Variants of a minibinder against the ATP synthase epsilon chain

The target is the ATP synthase epsilon chain from Actinomycetes.

Target sequence: MPIRVAIVSPEQEVWSGDADMVVARTTDGDLGVLPGHVPLLGLLAPGGTVRVKTGGREISASVDGGFISVTHQGVSILAETAKLT

Starting binder: SKLMKRHIINALQNQLEDAKYEDYEEEVEELYEEVEEGEEDEDIEEIIELGEDLGEKDEKRLRDIKALLLFVKKHMGGQAKKFKNVIKKLLRN

Predicted structure:
């Protein structure tokens, strides 16, 4: 059961898809999300990177100024700036 | 932007639905009572007004968002103000 992920900036949905794992840096530390992770809201750390493992590969994005929302519906990474790296 | 506002609203609504499932059901019911009594603070109303400029007229959705923002305020502790400011910045862009 994969995780539905969306990485979004005000201008566009930078990446979305199904993932096996998401790693994000929050102001409280690093967060690793696997399927079934308990619900969570976190503030994204300045200059942090989000990594998404999907289909045997990994994408990464530089994010700033936002939050991560983890629910049973999926993971949303909503940031003022977001760029695939 | 309309895209970001939609994602913020969906994320908050999904958090509220999960809170009901994760043994916070009684707390969630209490939050809706607080919304009905008009006890939410002015900072929450400001966030809602920024989102409402997008033409959101669904009163049920509005009540859900108010309840979720109260939930966040109670559960994020000292970070609640920072979270509020982040949402405001995202809504203005």
């Amino acid at each position: 059961m994969p995780i539905r992920v969306a990485i979004v900036s005000p201008e566009q949905e930078v990446w979305s898809g199904d993932a096996d794992m998401v790693v994000a840096r929050t102001t409280d530390g690093d967060l690793g999300v696997l399927p079934g992770h308990v619900p969570l809201l976190g503030l994204l750390a300045p200059g942090g990177t989000v990594r998404v493992k999907t289909g045997g590969r990994e994408i990464s994005a530089s994010v700033d100024g936002g939050f991560i929302s983890v629910t049973h519906q999926g993971v949303s990474i909503l940031a003022e700036t977001a760029k695939l790296t | 932007s309309k895209l970001m506002k939609r994602h913020i609203i969906n994320a908050l609504q999904n958090q509220l639905e999960d809170a009901k499932y994760e043994d916070y059901e009684e707390e969630v019911e209490e939050l809706y009572e607080e919304v009905e009594e008009g006890e939410e603070d002015e900072d929450i109303e400001e966030i809602i007004e920024l989102g409402e400029d997008l033409g959101e007229k669904d009163e049920k959705r509005l009540r859900d968002i108010k309840a979720l923002l109260l939930f966040v305020k109670k559960h994020m502790g000292g970070q609640a103000k920072k979270f509020k400011n982040v949402i405001k910045k995202l809504l203005r862009n």

All structures and outcomes here are computed, and none has been measured.

What does Gln15Glu/Glu33Lys/Gln79Glu/Asn93Gln do to the starting binder? Gln15 hydrogen-bonds to the target's Ser69 and the backbone of Leu40 and Val70, Gln79 bonds to its Thr27 and Asp28, and Asn93 touches its Pro10. Glu33 has no lasting contact.

Prediction: The modelled interface deteriorates sharply, and the start remains the incumbent, the best design so far. No reliable placement emerges, perhaps because glutamate cannot donate hydrogen bonds as glutamine does.

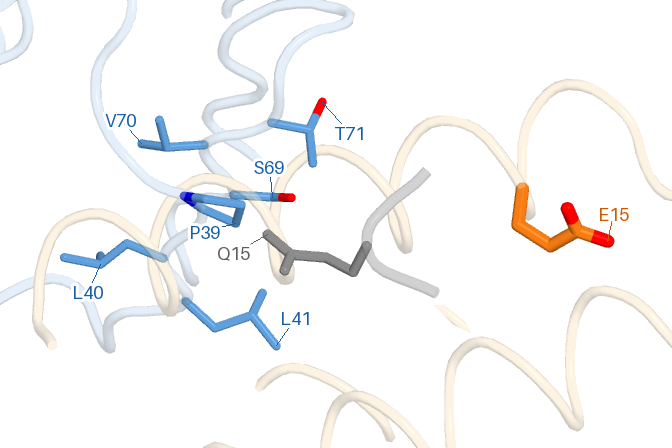
Gln15Glu, overlaid on the earlier pose, with the old side chain gray, the new one orange and target Leu40, Ser69 and Val70 blue. These views use one predicted model apiece and draw its polar contacts as dashes; the description keeps to bonds found in a majority of the models.

What about Asp23Gly/Gln79Asp, which changes a non-contacting loop residue and the partner of target Thr27, Asp28 and Leu43?

Prediction: Predicted affinity rises, and this design becomes the incumbent. Asp79 loses the hydrogen bonds and sits near the like-charged target Asp28, so the contacts do not explain the gain.

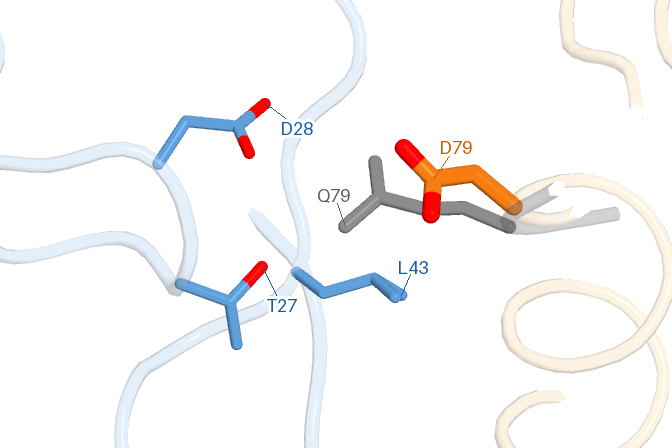
Gln79Asp beside target Thr27, Asp28 and Leu43.

Binder Leu3 rests on target Val8 and Gln12, while Ala11 grazes target Ser69 and Leu78. How does Leu3Lys/Ala11Ser fare?

Prediction: Predicted affinity falls steeply. Ser11 bonds to target Ser69, and Lys3 forms a salt bridge with target Glu13, which loses its bond to binder His7. The new polar pairs may not repay the lost nonpolar packing.

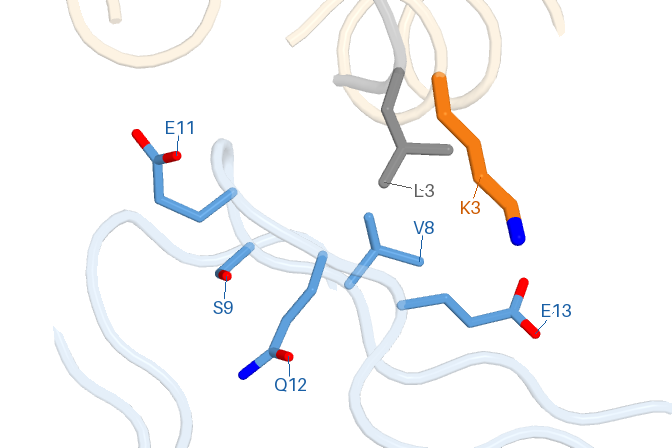
Leu3Lys near target Val8, Gln12 and Glu13.

What follows from Met4Phe/Lys82Gly, given that Met4 lies against target Val8, Ser9, Pro10 and Leu78, and Lys82 against target Leu43?

Prediction: The modelled interface deteriorates. Phe4 keeps the same partners, but binder Ser1 and Leu3 lose packing, and Gly82 hardly reaches target Leu43. Either the bulky ring or the missing lysine could be responsible.

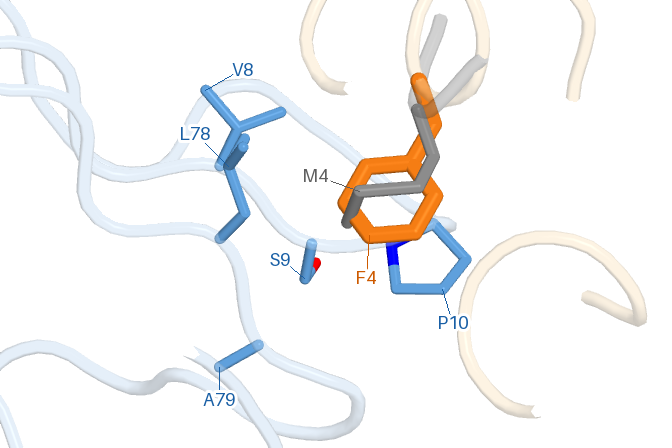
Met4Phe among target Val8, Pro10 and Leu78.

Binder Met4, His7 and Ile8 all touch target Leu78, and Phe83 covers target Leu41, Leu43 and Phe67. Where does Met4Lys/His7Phe/Ile8Tyr/Phe83Leu lead?

Prediction: Predicted affinity falls far, with no dependable binding arrangement. Placing a charge and larger rings around target Leu78 may be the cause, though no swap is isolated.

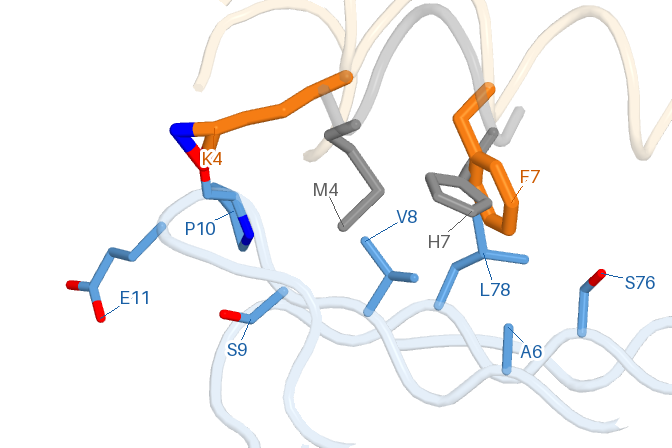
Met4Lys/His7Phe near target Val8, Pro10 and Leu78.

How about Glu22Gln/Leu90Pro? Glu22 touches target Pro39, and Leu90 nestles against target Phe67, Leu78, Ala79 and Glu80.

Prediction: The modelled interface deteriorates greatly. The binder docks differently, and neither position holds a contact. Proline probably both disturbs the fifth helix and removes a hydrophobic anchor.

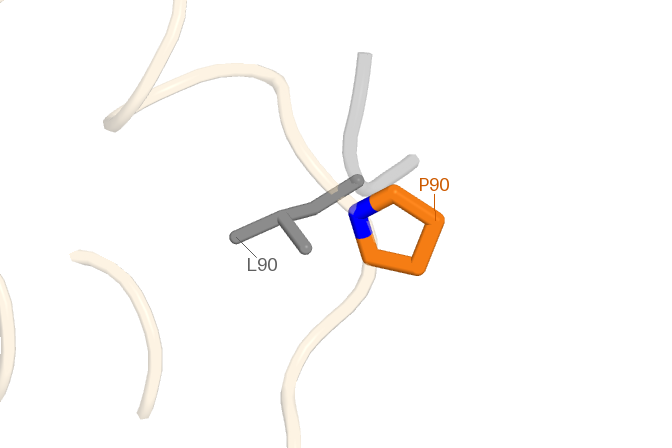
Leu90Pro, with the old binder overlaid on the new pose and no target residue close enough to draw.

What happens with Phe83Ile/Ile87Val, where Phe83 spans target Leu41, Leu43 and Phe67, and Ile87 only brushes that Phe67?

Prediction: Predicted affinity falls. Val87 now meets target Phe67, but Ile83 retains only target Leu43. Isoleucine, branched close to the backbone, may fit this patch poorly.

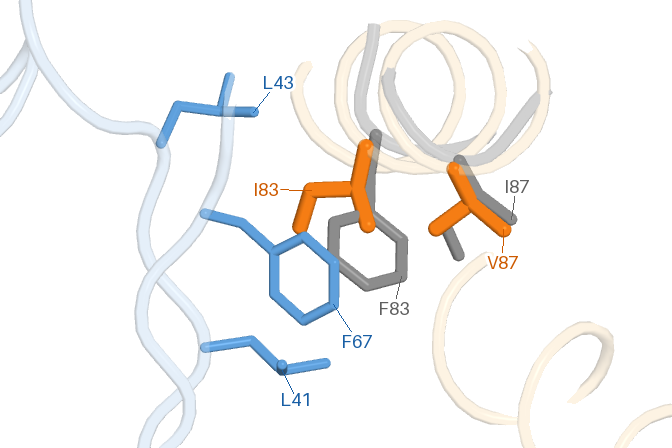
Phe83Ile/Ile87Val facing target Leu41, Leu43 and Phe67.

Binder Gln15 bonds to target Leu40, Ser69 and Val70, and Val86 sits on target Leu43 and Gly66. What does Gln15Leu/Val86Ile bring?

Prediction: A large fall in predicted affinity follows. Leu15 still touches target Leu41 and Thr71, but the binder shifts and Ile86 comes away. The lost hydrogen bonds, which a leucine side chain cannot make, are the likely cause.

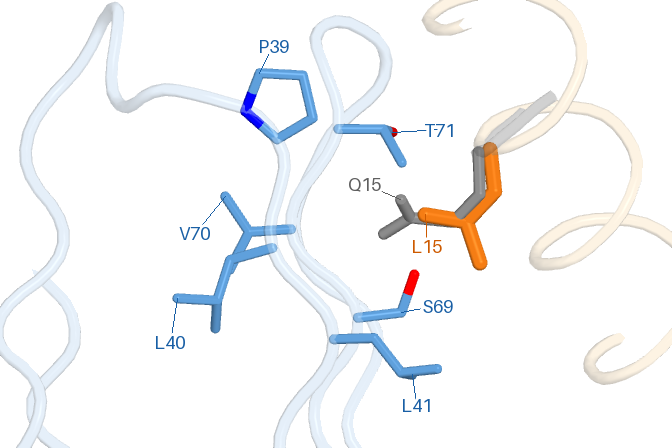
Gln15Leu near target Leu40, Leu41, Ser69 and Val70.

What of Glu22Arg/Lys82Gly, replacing the residues that lean on target Pro39 and Leu43, respectively?

Prediction: The modelled interface deteriorates. Arg22 keeps its partner, while Gly82 scarcely meets target Leu43. Both designs with this glycine lose ground, suggesting that lysine supplies useful packing or helix stability.

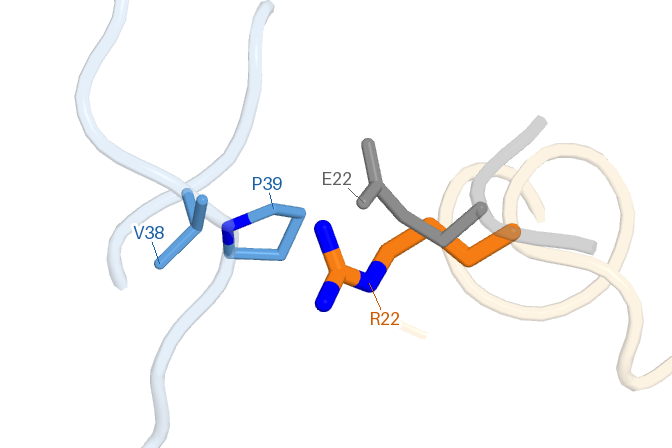
Glu22Arg beside target Val38 and Pro39.

How does Tyr21Glu/Phe83Leu/Val86Ile/Arg92Lys compare? Tyr21 touches target His72, Phe83 and Val86 share target Leu43 among their partners, and Arg92 has no steady contact.

Prediction: The modelled interface improves, giving a new incumbent. Glu21 hydrogen-bonds to target His72, Leu83 holds target Leu43 and Phe67, and Ile86 keeps valine's partners. Binder Met76 takes over the contact with target Leu41. The new bond or the repacking may help, but the swaps cannot be credited separately.

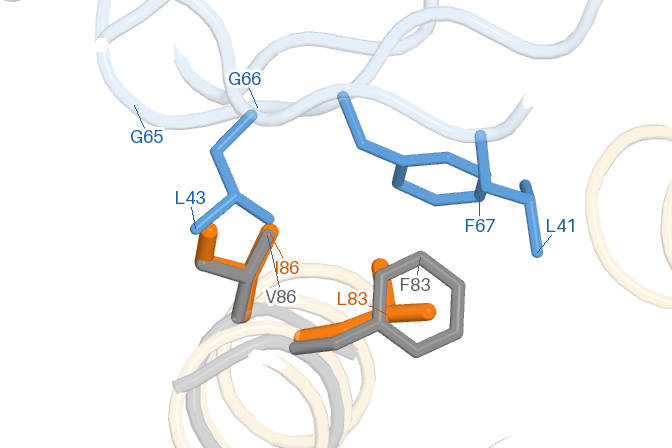
Phe83Leu/Val86Ile against target Leu41, Leu43, Gly66 and Phe67.

Binder Gly51, in the third helix, has no target partner, and Ile86 touches target Leu43 and Gly66. What is the effect of Gly51Met/Ile86Val?

Prediction: Predicted affinity rises greatly, and this design takes over as incumbent. Val86 keeps only target Gly66 and Met51 makes no lasting contact, so the interface offers little explanation. Methionine may steady the helix better than flexible glycine, though the return to valine could also matter.

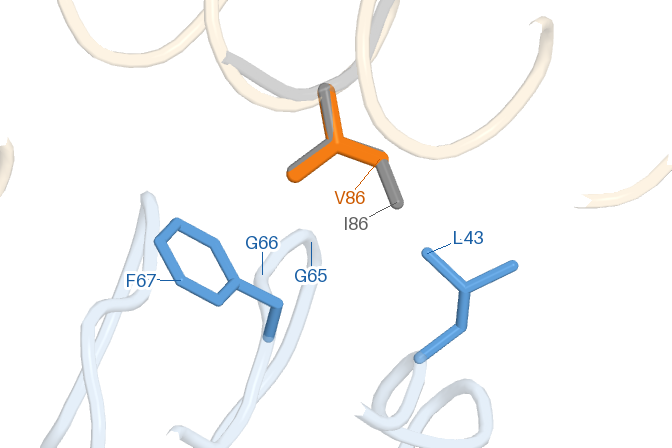
Ile86Val near target Leu43 and Gly66.

What comes of Gln15Ile/Glu33Lys, changing the hydrogen-bond partner of target Leu40, Ser69 and Val70 along with a residue off the interface?

Prediction: The modelled interface deteriorates severely, and the binder cannot be placed with confidence. Every replacement of Gln15 so far accompanies a large loss, which points to a need for its amide, although each comes with other swaps.

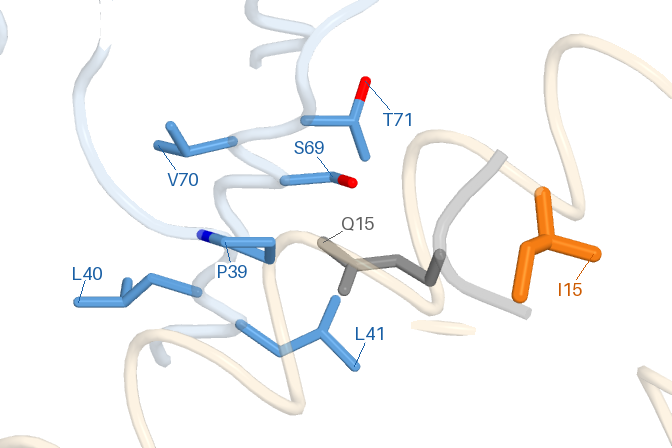
Gln15Ile, overlaid on the earlier pose, near target Leu40, Ser69 and Val70.

Binder Lys82 lies on target Leu43, and Leu90 on target Phe67 and Leu78 through Glu80. How do the aromatic rings of Lys82Phe/Leu90Tyr fare?

Prediction: Predicted affinity falls sharply, leaving no trustworthy pose. Tyrosine may be too large for leucine's site, though the ring at 82 could contribute.

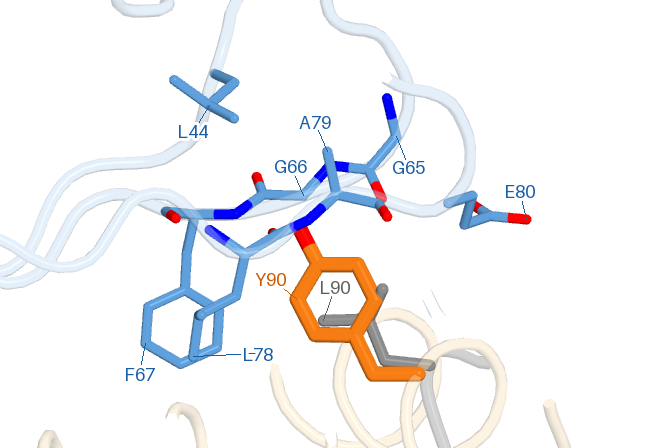
Leu90Tyr, overlaid on the earlier pose, near target Phe67, Leu78 and Glu80.

And Leu3Val/Val72Ile, where Leu3 meets target Val8 and Gln12, and Val72 just reaches target Leu41?

Prediction: The modelled interface deteriorates markedly. Val3 keeps only target Gln12, Ile72 has no steady partner, and the binder shifts, parting its Ser1 from target Pro10. Leucine's reach to target Val8 may secure this end of the first helix.

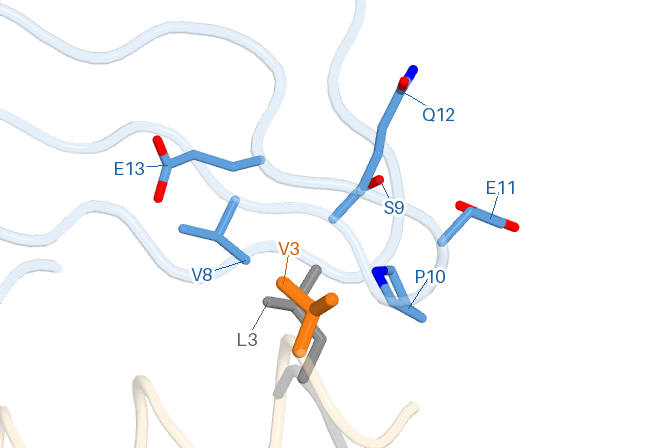
Leu3Val near target Val8, Pro10 and Gln12.

What would Asp18Asn/Asp79Met do? Asp18 lies against target Pro39, Thr71 and His72 and bonds to the histidine's backbone, while Asp79 sits near target Asp28.

Prediction: Predicted affinity falls a long way. The binder adopts another pose, with neither new residue engaged. Asparagine may accept the backbone hydrogen bond less well, but the methionine cannot be ruled out.

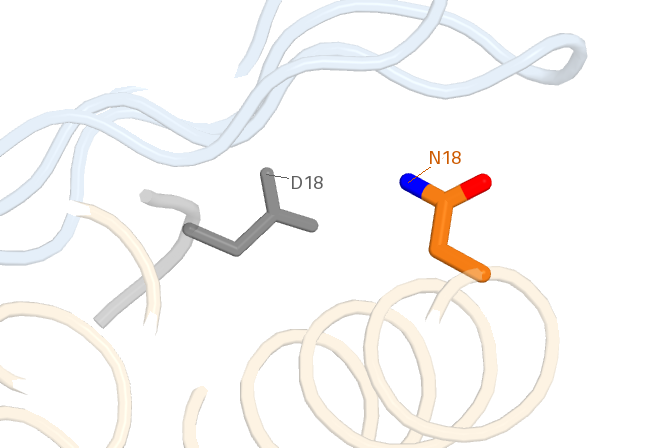
Asp18Asn, with the old binder overlaid on the new pose and no target residue close enough to draw.

Binder Asn14 touches target Thr71 and Gln73, and Lys89 touches target Glu80. What results from Asn14Leu/Lys89Asp?

Prediction: The modelled interface deteriorates heavily, and no convincing complex forms. Asp89 might repel target Glu80, and leucine may suit the polar surroundings of position 14 poorly.

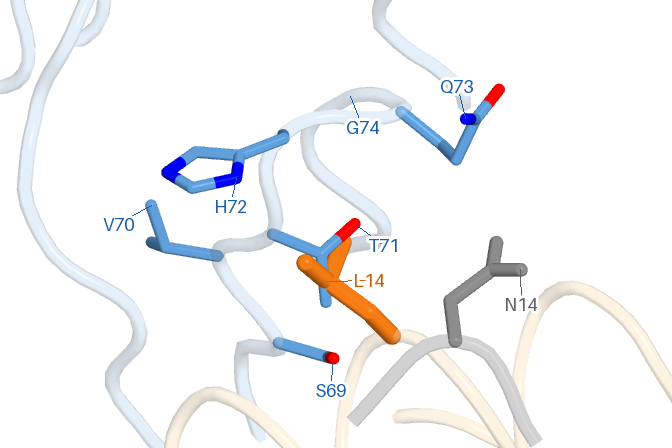
Asn14Leu, overlaid on the earlier pose, near target Thr71 and Gln73.

The best design overall carries Tyr21Glu/Asp23Gly/Gly51Met/Gln79Asp/Phe83Leu/Arg92Lys. Its interface is confidently modelled, and its predicted affinity is far above that of the start.

Final binder: SKLMKRHIINALQNQLEDAKEEGYEEEVEELYEEVEEGEEDEDIEEIIELMEDLGEKDEKRLRDIKALLLFVKKHMGGDAKKLKNVIKKLLKN

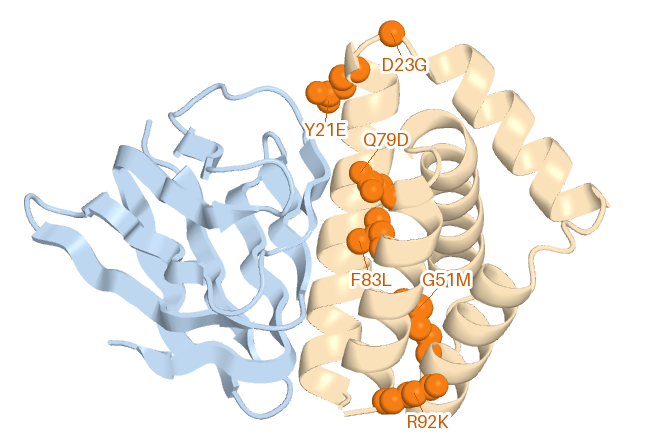
The final complex, with the target pale blue, the binder pale orange and side chains that differ from the start as orange spheres.

What, then, does this target want? The predictions favor two helices laid across its strands, though combined swaps make each position's role an inference. On the binder's first helix, they favor nonpolar Leu3 and Met4 around target Val8, His7 bonded to target Glu13, and especially the Gln15 amide bonded to target Ser69 and nearby backbone. Polar Asn14 and acidic Asp18 and Glu21 suit the region around target His72.

On the fifth helix, they favor leucines at 83 and 90 against target Phe67 and its hydrophobic neighbors, a small valine at 86, and lysines at 82 and 89 beside target Leu43 and Glu80. The best design also has Gly23 and Met51 away from the interface. The predictions argue against replacing Gln15, shortening or charging Leu3, and placing glycine at 82, isoleucine at 83, aspartate at 89, or proline or tyrosine at 90.